# Fitting a minibinder to a Halobacterium cupin

A lone tryptophan, flanked by a histidine and a tyrosine, marks the binding site on this cupin domain-containing protein from Halobacterium. Our starting binder has 64 residues, arranged as two helices and a tail. Every verdict on binding here comes from evaluating predicted structures, so neither shapes nor outcomes are measured.

Target: MTASETASHVVRRASDVEYETVDAADGMRKGVLLDDSDGAPNFAMRRFVLESGASVPEHTNEVEHEQYVLAGEYTVGIEGETYEVSAGDSLLVPAGAVHWYENDGDEEGAFICVVPNGDDSIELVE

Starting binder: QNMTKEQALAIQRYLRRELKAARRAGDTERAAIFKGMLDAVKKKRREEIRAENLANPERAKDLP

Computed backbone of the complex, before any changes:
């Protein structure tokens, strides 16, 4: 039995994170912090930005999303319930749950989102 | 395309700021006007983005 192999370590500097617009939403940007391309086999860690006025339509994901709010105050809808969240709050959006986001405030919102690696099929809700 | 998205965000920010200012001033009539305008713009934009996404479903791959 050989020793198990471990992924190489990574420290990614904030300035090296590339952010891209989330085309399916208004005012949302996505930065991949760490994922399987870095040798992280189980989870991807992403940081999302919700500009003032951002709107993300109702959708579902095939995997659960664990979230931690970094900044701002914004609204999350999950399975028909509405929550106002702010920095320090944590969320679990279960696989298959219908959810949406809106930032009706004047300040930018941001959150960390951790998902299992793998196929995350997304369905838009009519 | 991008100009439409940017315009929608700018108009909503303007209306939100006017609504907040009216509320701070206790001007309930102006607050109701700006609230109505904001709600209408948001509804229209939600309908537009839904239509755009149905035409380009691959865009949804980034939704959290």
């Amino acid at each position: 039995m050989t020793a198990s192999e471990t992924a190489s370590h990574v420290v990614r500097r904030a300035s090296d994170v590339e952010y891209e617009t989330v085309d399916a939403a208004d005012g949302m940007r996505k930065g991949v912090l760490l994922d399987d391309s870095d040798g992280a086999p189980n989870f991807a860690m992403r940081r999302f930005v919700l500009e003032s006025g951002a709107s993300v339509p109702e959708h579902t994901n095939e995997v659960e999303h664990e979230q931690y709010v970094l900044a701002g105050e914004y609204t999350v809808g999950i399975e028909g319930e509405t929550y106002e969240v702010s920095a320090g709050d944590s969320l679990l959006v279960p696989a298959g749950a219908v959810h949406w986001y809106e930032n009706d405030g004047d300040e930018e919102g941001a959150f960390i989102c951790v998902v299992p690696n793998g196929d995350d099929s997304i369905e838009l809700v009519e | 395309q991008n100009m439409t998205k940017e315009q929608a965000l700018a108009i909503q920010r303007y209306l939100r700021r006017e609504l907040k200012a009216a509320r701070r001033a206790g001007d309930t009539e102006r607050a109701a006007i700006f609230k109505g305008m904001l709600d209408a713009v948001k509804k229209k934009r939600r309908e537009e983005i839904r239509a755009e996404n149905l035409a380009n479903p691959e865009r949804a791959k980034d939704l959290p």

Each step mutates the baseline, meaning the best design so far.

## 1. R17K

Problem: Is R17K a predicted upgrade?

Solution: No, more of a sidegrade. In helix 1, R17 only grazes target D106, and lysine finds no steady partner, so there is little to lose. The baseline stays.

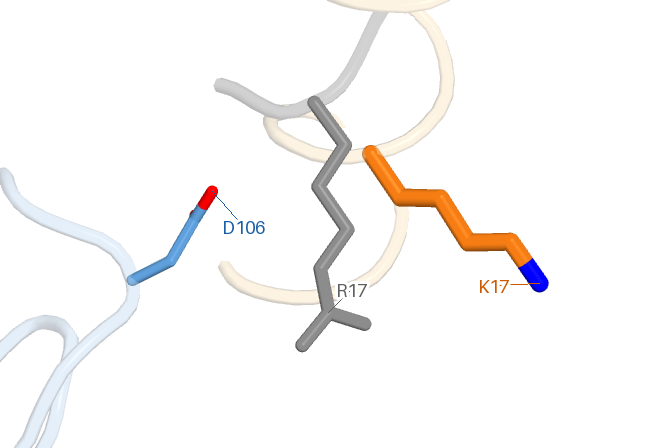
R17K beside target D106, with the old side chain gray, the new one orange and the target blue. Here and below, any dashes link polar atoms that lie close in one sampled model; a bond that most other predictions lack is treated as absent in the text.

## 2. K5F+I49L

Problem: Does K5F+I49L leave the target bound more firmly in the model?

Solution: Yes, more firmly, as modelled. In helix 1, K5 hydrogen-bonds to the backbone of target D23 and A25, whereas F5 lies against D26, G27 and G53. Glycines leave backbone exposed, which may suit a flat ring. In helix 2, L49 keeps isoleucine's contact with target A25 and trades A24 for D26, S55 and P57. Neither mutation can be credited alone, and both enter the baseline.

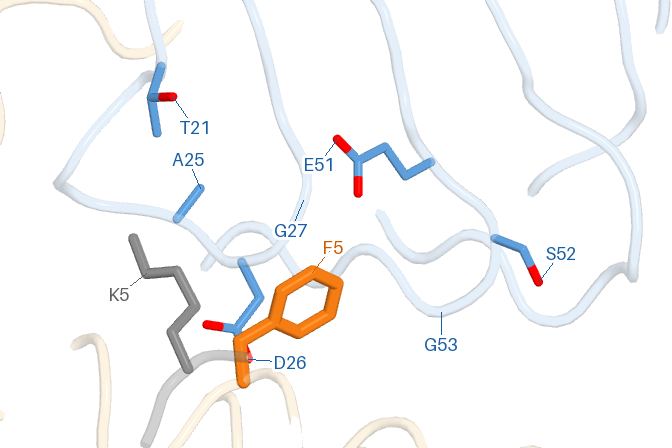
K5F near target D26, G27 and G53.

## 3. L49M+R59N

Problem: If the baseline acquires L49M+R59N, which way does predicted binding move?

Solution: Downward, most likely. M49 touches the same residues as leucine, while tail position 59 shifts its hydrogen bond from target D23 to A24. Binder R16 loses its salt bridge to target D106, but neither mutation is isolated as the cause.

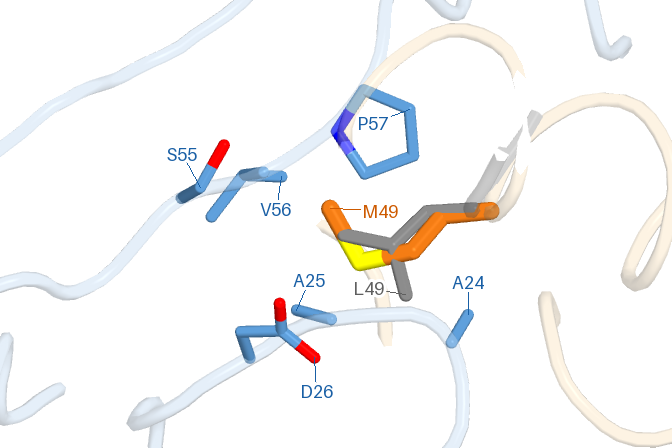
L49M among target A25, D26, S55 and P57.

## 4. A40G

Problem: Would an A40G variant be expected to beat the baseline at binding?

Solution: Probably not; they come out even. Neither residue steadily contacts the target from this spot in helix 2, and alanine stays.

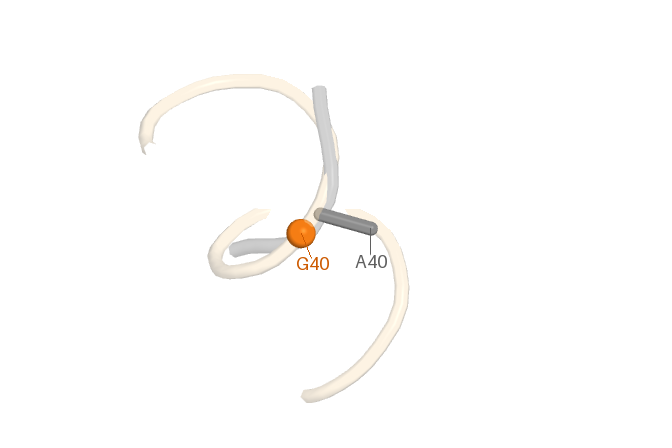
A40G, with no target residue close enough to draw.

## 5. L49F

Problem: Is L49F an upgrade in the predictions?

Solution: No, a large downgrade. Phenylalanine touches target A24, A25 and D26 but gives up leucine's contacts with S55 and P57. The rigid ring probably fits poorly between these two stretches of the target.

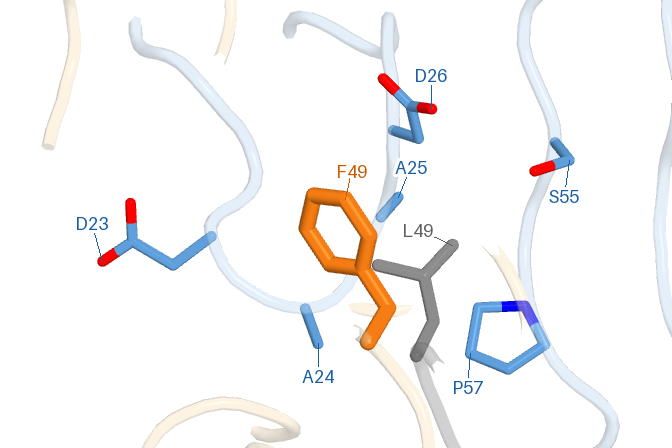
L49F with target A24, A25, D26, S55 and P57.

## 6. L9R+L54E

Problem: I'm curious: is L9R+L54E predicted to hold the target more firmly?

Solution: No, the predicted hold is weaker. In helix 1, R9 replaces a glancing contact with a salt bridge to target E51 and a hydrogen bond to S52. In helix 2, L54 rests against target L124 and E126, and E54 brings a negative charge beside the latter. Repulsion may outweigh the new bonds, though neither mutation is tested alone.

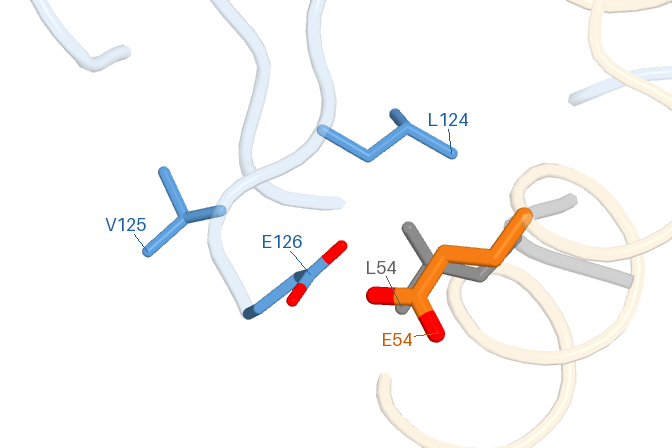
L54E beside target L124, V125 and E126.

## 7. L63A

Problem: Suppose the baseline picks up L63A: where does computed binding go?

Solution: Most likely down. In the tail, L63 nestles against target A24, H59 and I122. Alanine keeps H59 and the backbone hydrogen bond to N61 but loses the others, probably leaving a hydrophobic space underfilled.

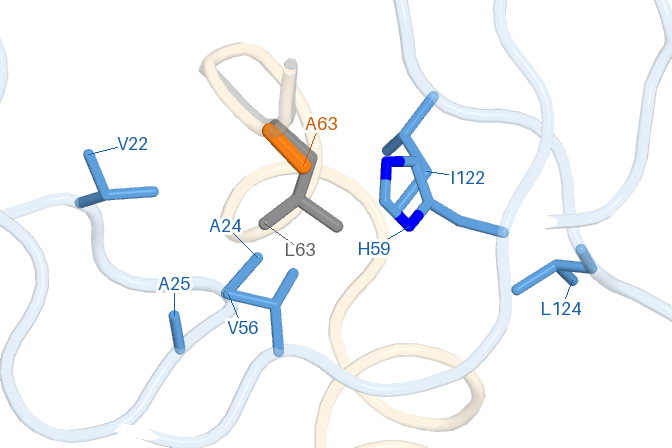
L63A among target A24, H59 and I122.

## 8. K20T+P57L

Problem: If built, would K20T+P57L be expected to outbind the baseline?

Solution: Probably not; it falls far short. In helix 1, T20 loses lysine's salt bridge to target D106. Binder position 57 has no steady target contact before or after, but its proline may help shape the tail. Either mutation could be responsible.

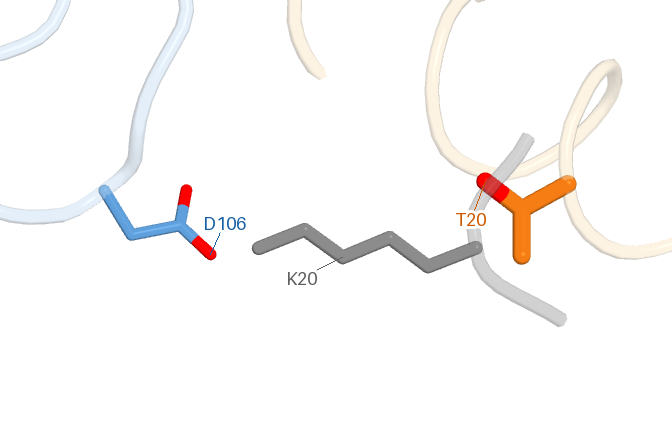
K20T near target D106.

## 9. D62Q

Problem: Does D62Q count as a modelled upgrade?

Solution: No, a downgrade. The tail's D62 forms a salt bridge with target K30. Neutral glutamine instead hydrogen-bonds to the backbone of target D23, apparently a poor substitute for the charge pair.

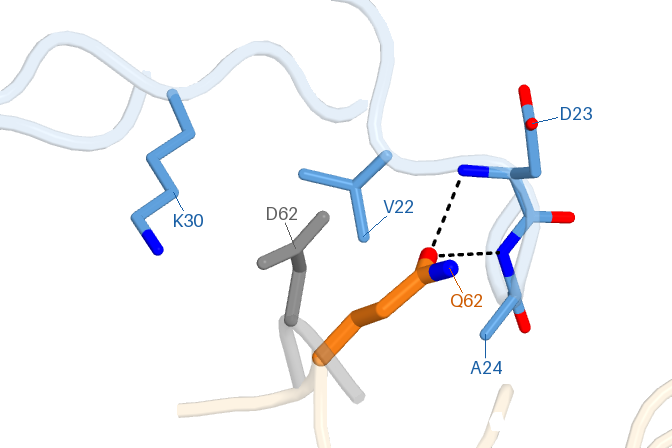
D62Q with target V22, D23 and K30.

## 10. A60H

Problem: Does A60H tighten the predicted grip on the target?

Solution: No, the predicted grip loosens. In the tail, A60 sits against target L124, while histidine loses that contact and merely brushes A24. The larger side chain may not fit where the methyl group does.

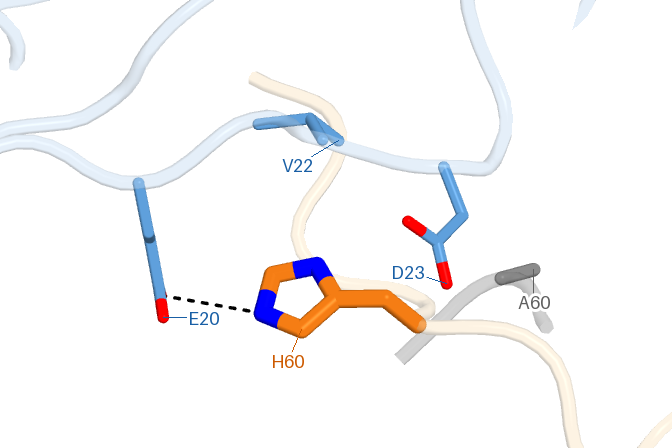
A60H near target E20, V22 and D23, with the old binder laid onto the new pose.

## 11. L54F

Problem: With L54F added, which direction does modelled binding take?

Solution: Probably neither; it stays flat. F54 keeps contact with target E126 and loses L124, while binder R50 gains packing against target P57 and E58. These shifts may cancel, and leucine stays.

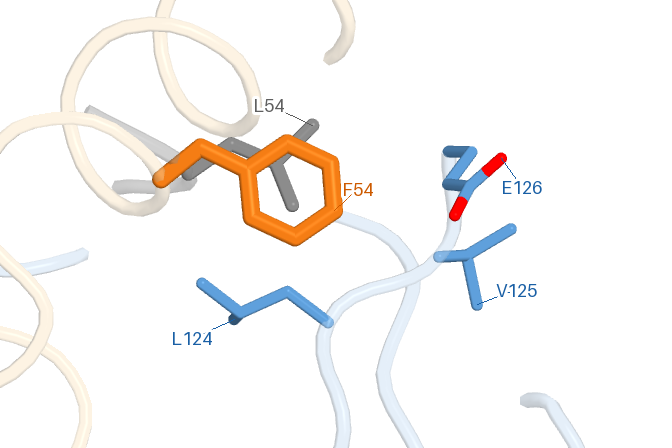
L54F beside target L124, V125 and E126.

## 12. R50M

Problem: Would R50M be predicted to beat the baseline?

Solution: Probably not; they are about level. In helix 2, R50 forms a salt bridge with target E58 and a hydrogen bond to the V125 backbone. Methionine only skims target P57 and V125, so those bonds seem dispensable or offset elsewhere. Arginine stays.

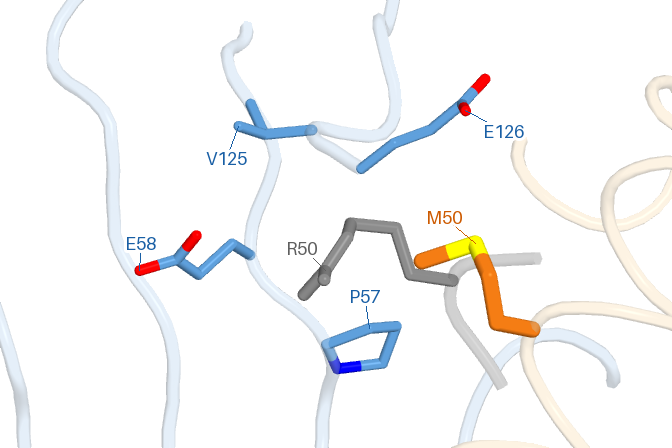
R50M near target P57, E58 and V125.

## 13. K42G

Problem: Is K42G a computed upgrade?

Solution: Yes, an upgrade, and it joins the baseline. Glycine in helix 2 gives up lysine's hydrogen bonds to target G53 and A54 and its salt bridge to D104. However, binder Q12 now reaches target E102, and binder K35 pairs with target D104. Removing the long side chain may let its neighbors settle closer.

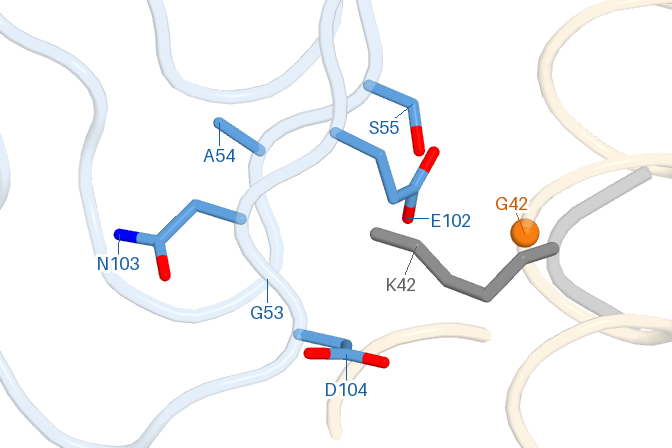
K42G with target G53, A54, E102 and D104.

## 14. Q12K

Problem: Is the target expected to be held more firmly with Q12K?

Solution: Yes, a firmer hold is predicted, and this becomes the baseline. In helix 1, Q12 hydrogen-bonds to target E102. Lysine makes that a salt bridge and adds hydrogen bonds to target S55 and the G53 backbone. Position 12 may serve this patch with a positive charge better than position 42 does.

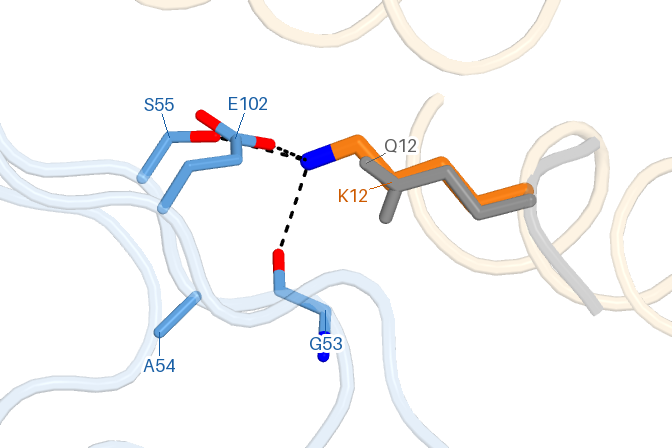
Q12K among target G53, S55 and E102.

## 15. K20F

Problem: If the baseline takes on K20F, how does predicted binding move?

Solution: It probably stays flat, and lysine remains. F20 loses the salt bridge to target D106 at no evident cost. That casts suspicion on P57L in step 8, although both the replacement at 20 and the baseline differ.

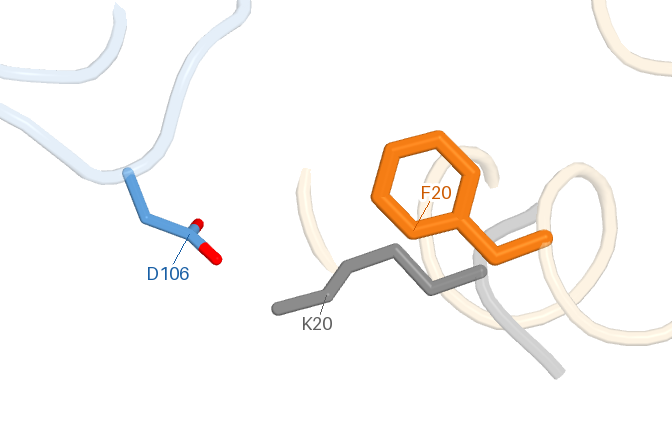
K20F near target D106.

## 16. G42N

Problem: Assuming G42N were built, should we expect it to outbind the baseline?

Solution: Probably not; it is predicted to fall short. Where glycine hardly meets the target, asparagine leans on E102 and hydrogen-bonds to D104. The added contacts don't explain the drop, but since lysine also trails glycine, space here may be tight.

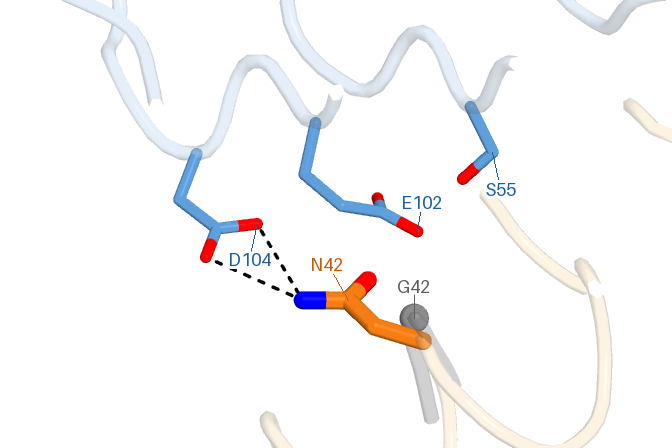
G42N beside target S55, E102 and D104.

## What this target wants

The best design comes from step 14 and carries F5, K12, G42 and L49. It is predicted to bind far better than the start, with a confidently modelled interface.

Final binder: QNMTFEQALAIKRYLRRELKAARRAGDTERAAIFKGMLDAVGKKRREELRAENLANPERAKDLP

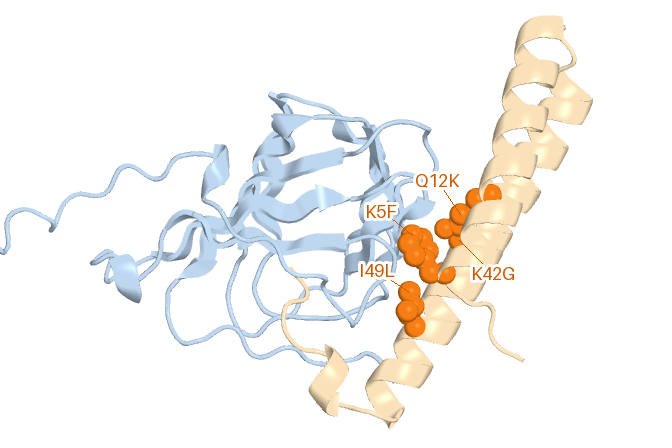
The final complex, with the target pale blue, the binder pale orange and side chains that differ from the start as orange spheres.

The predictions favor positive charge facing target E102, D104 and D106, supplied by binder K12, R16, K35 and R46, with glycine leaving room at 42. They also favor the pairing of F5 against target D26 and G27 with L49 between target A25 and P57.

In the tail, they prefer a small A60 against target L124, an acidic D62 opposite target K30 and a bulky, hydrophobic L63 reaching target I122. Binder P64, never mutated here, tucks against target M28, F48, Y101 and F111.

Binder positions 17, 20, 40, 50 and 54 each tolerate the single mutation tried there. The predictions argue against phenylalanine at 49, lysine or asparagine at 42, histidine at 60, glutamine at 62 and alanine at 63. Less certainly, they discourage placing an acid beside target E126 or replacing the binder's P57.